User: Which surface of the target does this binder cover? The target is an Apea-like HEPN domain-containing protein from Lactobacillus, and the binder is a 66-residue minibinder.

Target: MQAHSFSYDYNDVQSELLSVINNWVSSSKELQLLVDDYLLTVNYRSVIENDLVNYTQGIESYFRNERLTLRDKINKFIEELPESYRELLSEHVGNTDDWIGKLVSTRVFLTHGDRENMAVSNPYKLVQMTKIFGFMVRIFILQKLGITIDKPKILNKFKNVLTTHYY

Starting binder: MEQRIIYALLMPRVMRQKRPRKLAKLKDVMRNYNASGDEAQAIADILELTKDDAELYDHFIRALTA

Model: A mostly helical face. Binder helix 1 lies across target V20, W24, V35, L39 and L142, with polar contacts to D36 and R138. Helices 2 to 4 cover target L17, L18, I21 and V25. Every structure and binding outcome here is computed, not measured.

User: In helix 1, R4 touches target V13, while R16 rests on target W24, hydrogen-bonds to Q32 and forms a salt bridge with D36. Is R4Y+R16Y predicted to bind more strongly?

Model: No, far more weakly. Neither tyrosine keeps a steady contact, and binder I5 and L9 lose target V20 and W24, respectively. Losing the salt bridge may contribute, though the edits aren't separated.

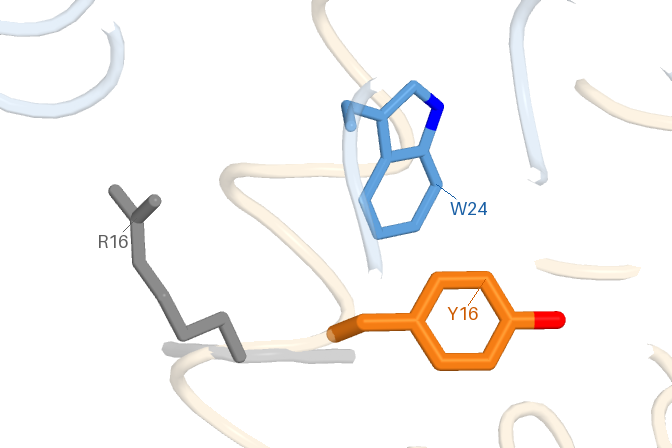
R16Y near target W24, with the old side chain gray, the new one orange and target residues blue. Each close-up shows one of several predicted models, with close polar atoms joined by dashes; the text follows the consensus of the predictions, so the two can differ.

User: How does R16L alone, replacing that same arginine, compare with the starting design?

Model: Predicted binding is much worse, with no reliable placement of the binder. Leucine cannot hydrogen-bond to target Q32 or pair with D36, which suggests greasy contact alone is insufficient here.

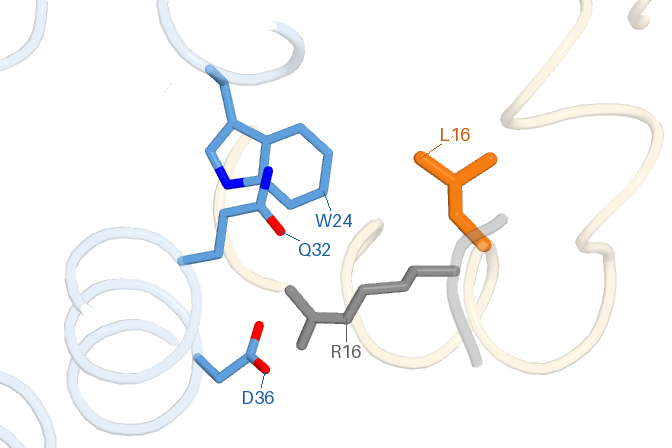
R16L overlaid on the earlier pose, with target W24, Q32 and D36.

User: R16K+N34L keeps the charge and also replaces a helix 2 asparagine that hydrogen-bonds to target N22. Tighter, looser or the same?

Model: Far looser in the prediction, again without a trustworthy pose. Lysine may not reproduce arginine's reach and flat, hydrogen-bonding tip, and leucine cannot bond to target N22. Either could be responsible.

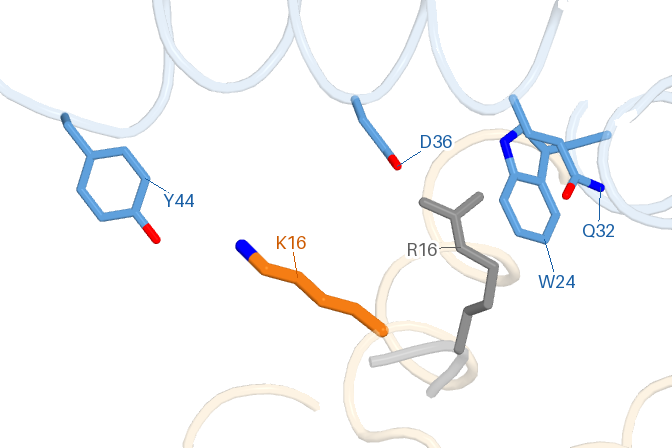
R16K overlaid on the earlier pose, with target W24, Q32 and D36.

User: R4K+L26V changes the arginine on target V13 and a helix 2 leucine on target I21 and V25. Is stronger binding expected?

Model: No, it appears much weaker. K4 has no stable partner, and V26 only grazes I21 and V25. Target V25 gains binder L23 but loses M30. Valine may be too short, although R4K could also matter.

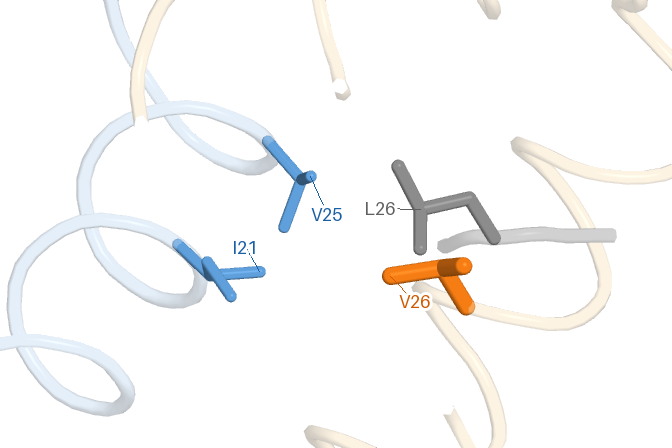
L26V beside target I21 and V25.

User: Y33 in helix 2 sits against target L18. How does Y33R compare?

Model: It is predicted to bind far worse, and its pose is uncertain. A charged, flexible side chain probably covers that leucine less well than an aromatic ring.

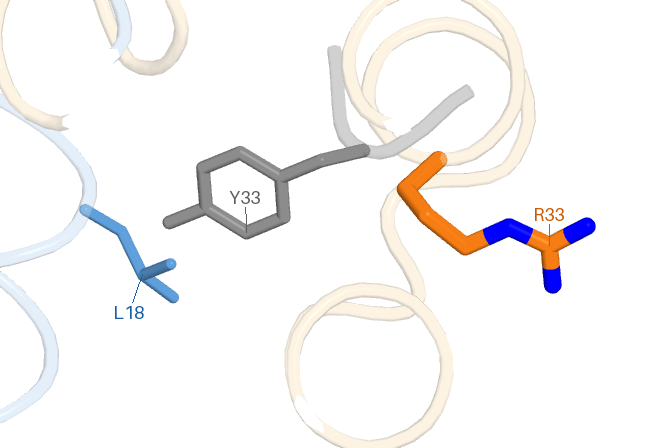
Y33R overlaid on the earlier pose, with target L18.

User: M11 in helix 1 only brushes target I21, and L23 only brushes target W24. What is the verdict on M11R+L23H?

Model: Much looser, as modelled, with no dependable pose. Such light contacts don't explain the drop. More polar side chains may disturb the binder's fold or the hydrophobic rim of the interface.

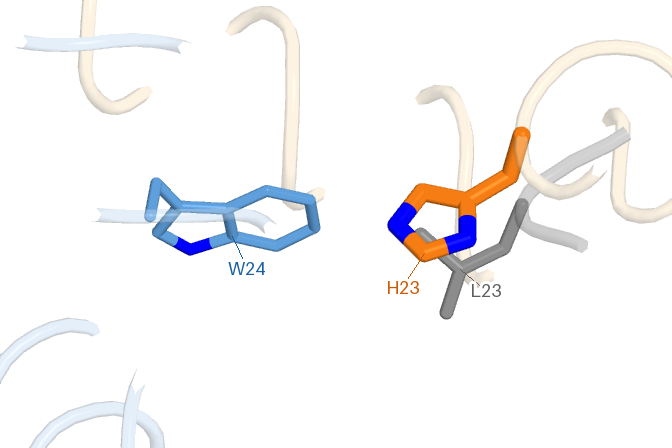
L23H beside target W24.

User: In helix 1, L10 touches target L39 and N43, and R13 touches target L39 and salt-bridges to D36. Is L10N+R13S predicted to bind more strongly?

Model: Yes, and this mutant becomes the current lead. N10 stays against target L39 and hydrogen-bonds to N43, while S13 hydrogen-bonds to D36. Binder L23 settles onto target W24, though R16 loses its bond to Q32 and M30 leaves V25. Compact polar side chains seem to suit this patch, but the credit belongs to the pair.

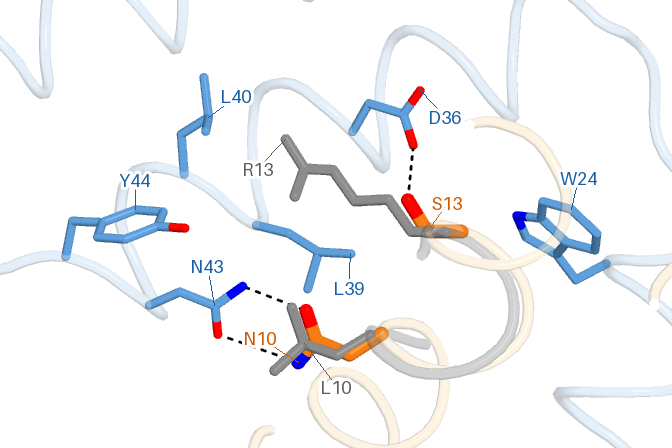
L10N+R13S with target D36, L39 and N43.

User: E39 in helix 3 hydrogen-bonds to target S15 and lies against S15 and L18. How does E39S compare with the current lead?

Model: Comparably, in the prediction, so the lead stays. Serine hardly reaches either residue, suggesting those contacts contribute little.

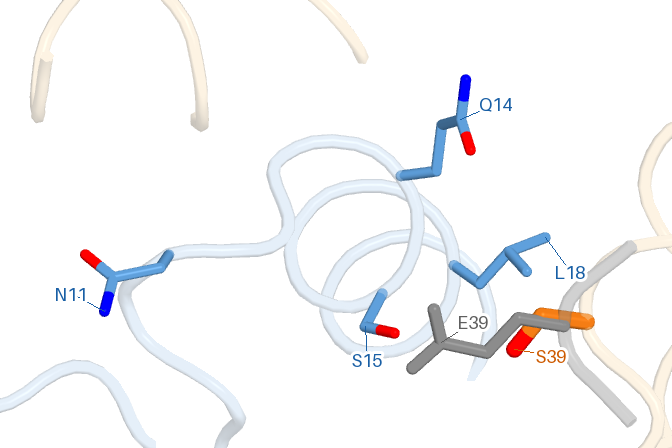
E39S near target S15 and L18.

User: In the current lead, I6 in helix 1 contacts target Y38, R138, I141 and L142, and I43 in helix 3 contacts target L18. Your verdict on I6M+I43S?

Model: Predicted binding is about the same, so neither edit is kept. M6 holds the same neighbours, while S43 trades target L18 for a hydrogen bond to Q14. Both positions may be tolerant, or the effects may cancel.

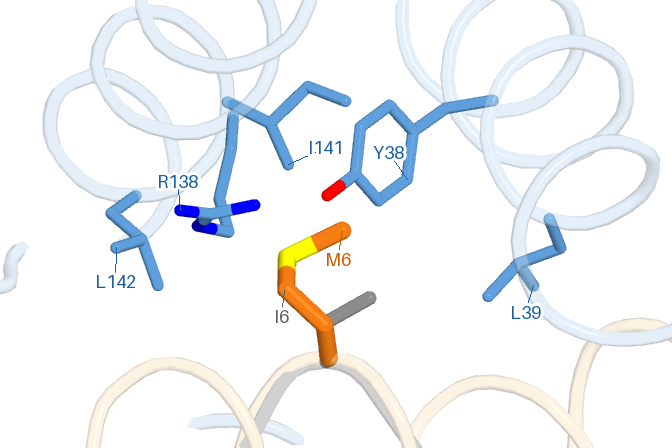
I6M among target Y38, R138, I141 and L142.

User: E2, at the start of helix 1, now touches target L142 and salt-bridges to K157. Should E2K bind more strongly?

Model: No, the prediction is far weaker and gives no convincing pose. Reversing the charge plausibly turns attraction into repulsion near target K157 and R138.

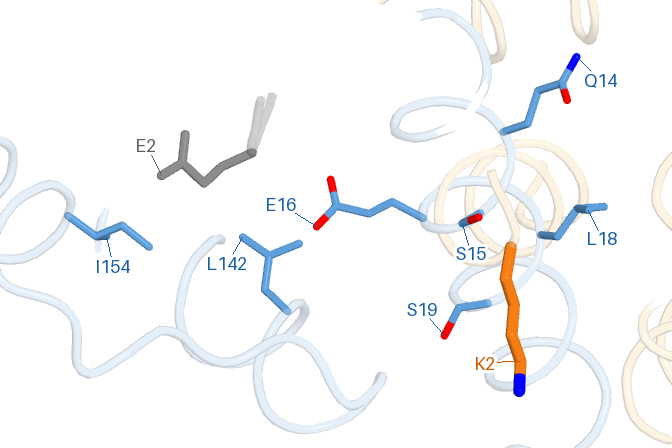
E2K overlaid on the earlier pose, with target residues including E16, L142 and I154.

User: N10 touches target L39 and bonds to N43, and S13 bonds to target D36. How does N10K+S13R compare?

Model: It is expected to bind much worse. The pose shifts, K10 and R13 only skim target L39 and D36, and binder I6 and L9 lose hydrophobic contacts. R13 formed a salt bridge in the starting design, so the trouble may be K10, or long positive side chains placed together.

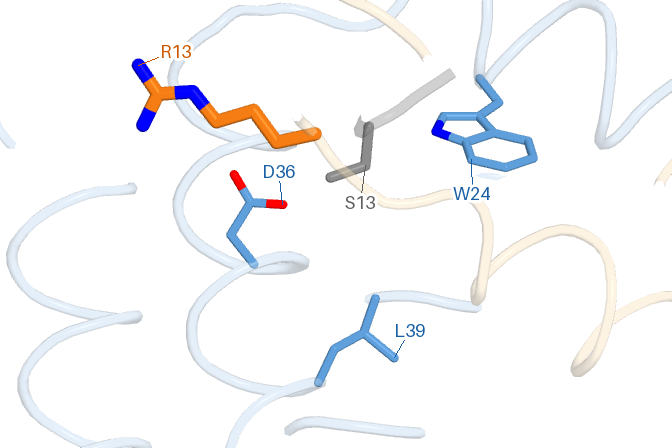
S13R with target W24, D36 and L39.

User: P12, within helix 1, rests on target W24. Is P12L tighter, looser or the same?

Model: Tighter, by prediction, and it joins L10N+R13S in the current lead. L12 reaches both target I21 and W24. Binder I6 moves from target Y38 and L142 to L39 and V42, L9 gains L39, and I5 leaves E16. Leucine probably fills the space better, and removing proline may steady the helix.

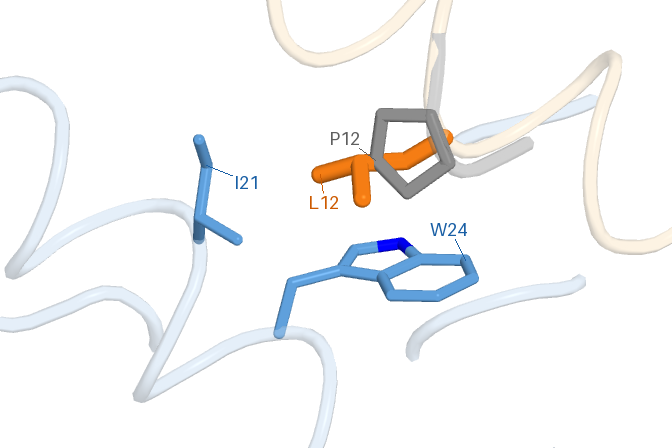
P12L against target I21 and W24.

User: E39 still contacts target S15 and L18. Is E39D predicted to strengthen binding?

Model: No, it appears comparable and isn't kept. Aspartate retains the hydrogen bond to S15 and the contact with L18, so the shorter reach seems harmless.

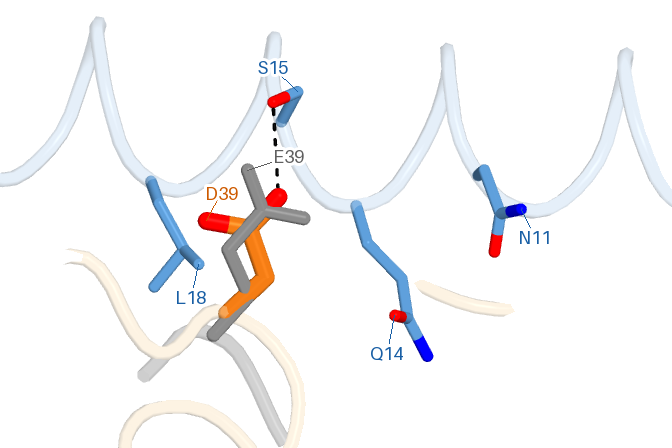
E39D near target S15 and L18.

User: With L12 against target I21 and W24, how does L12Y compare?

Model: Modelled binding is far worse. Tyrosine keeps target W24 but swaps I21 for V25. Binder R16 and L23 both lose W24, despite new contacts from E2, L9 and M30. The ring may be too bulky, displacing its neighbours from the tryptophan.

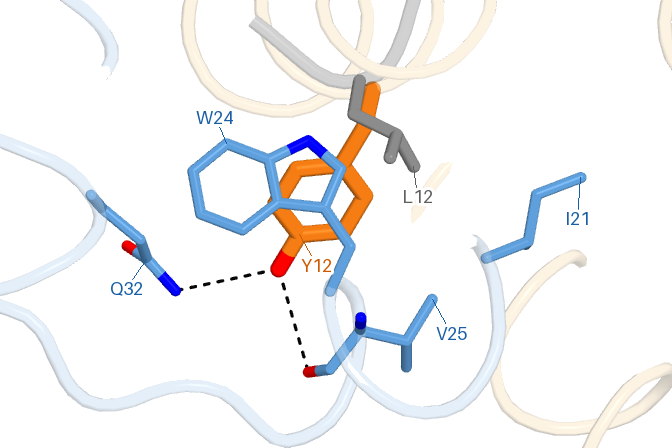
L12Y with target I21, W24 and V25.

User: E39Q removes the charge beside target S15 and L18. What is the verdict?

Model: About the same predicted binding, so the lead stands. Q39 touches target Q14, S15 and L18 and hydrogen-bonds to Q14 and the backbone of N11, while binder M30 gains L18. Extra hydrogen bonds here may merely replace bonds to water.

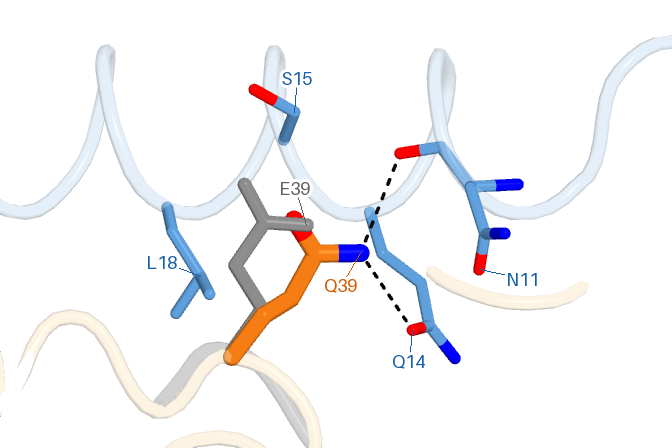
Q39 of the E39Q mutant with target N11, Q14, S15 and L18.

User: E39K reverses the charge at that same spot beside target S15 and L18. Is stronger binding predicted?

Model: No, it looks comparable, and E39 stays. Lysine also hydrogen-bonds to S15 and touches L18. With no charged partner among these contacts, the sign of the charge seems unimportant.

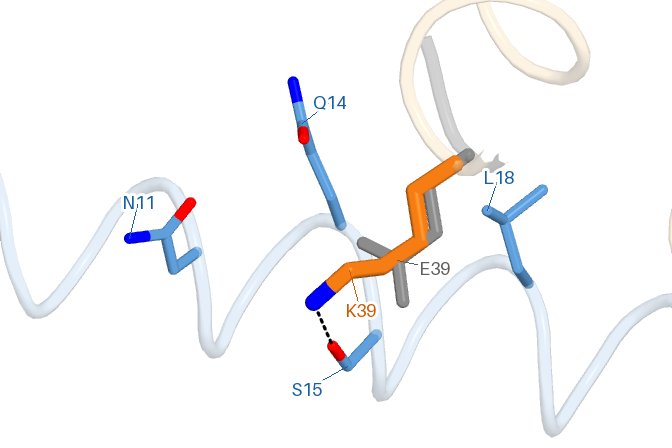
E39K near target S15 and L18.

User: Which design is best overall?

Model: L10N+P12L+R13S, which has a confidently modelled interface and is predicted to bind far better than the start.

Final binder: MEQRIIYALNMLSVMRQKRPRKLAKLKDVMRNYNASGDEAQAIADILELTKDDAELYDHFIRALTA

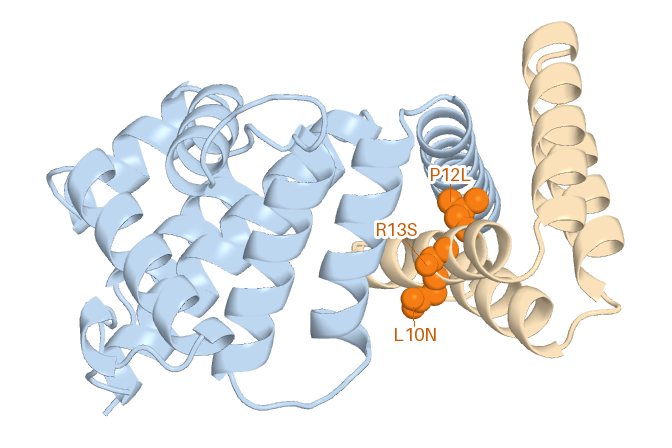
The final complex, with the target pale blue, the binder pale orange and the changed side chains as orange spheres.

User: What does this target want from a binder?

Model: The predictions favor hydrophobic cover with well-placed polar contacts around it. Binder I5, I6 and L9 cover the patch around target V20, L39 and L142. Position 12 does best with leucine against target I21 and W24, and Y33 covers target L18. Binder E2 supplies an acid near target R138 and K157, R16 spans target W24 and D36, and the compact pair N10 and S13 bonds to target N43 and D36.

They disfavor lysine at binder position 2, tyrosine at 12, leucine at 16, arginine at 33, and K10 together with R13. Changes at 4, 11, 23, 26 and 34 fare poorly only in pairs, so their individual roles remain uncertain. Position 39 accepts every polar replacement tried, with no clear predicted gain.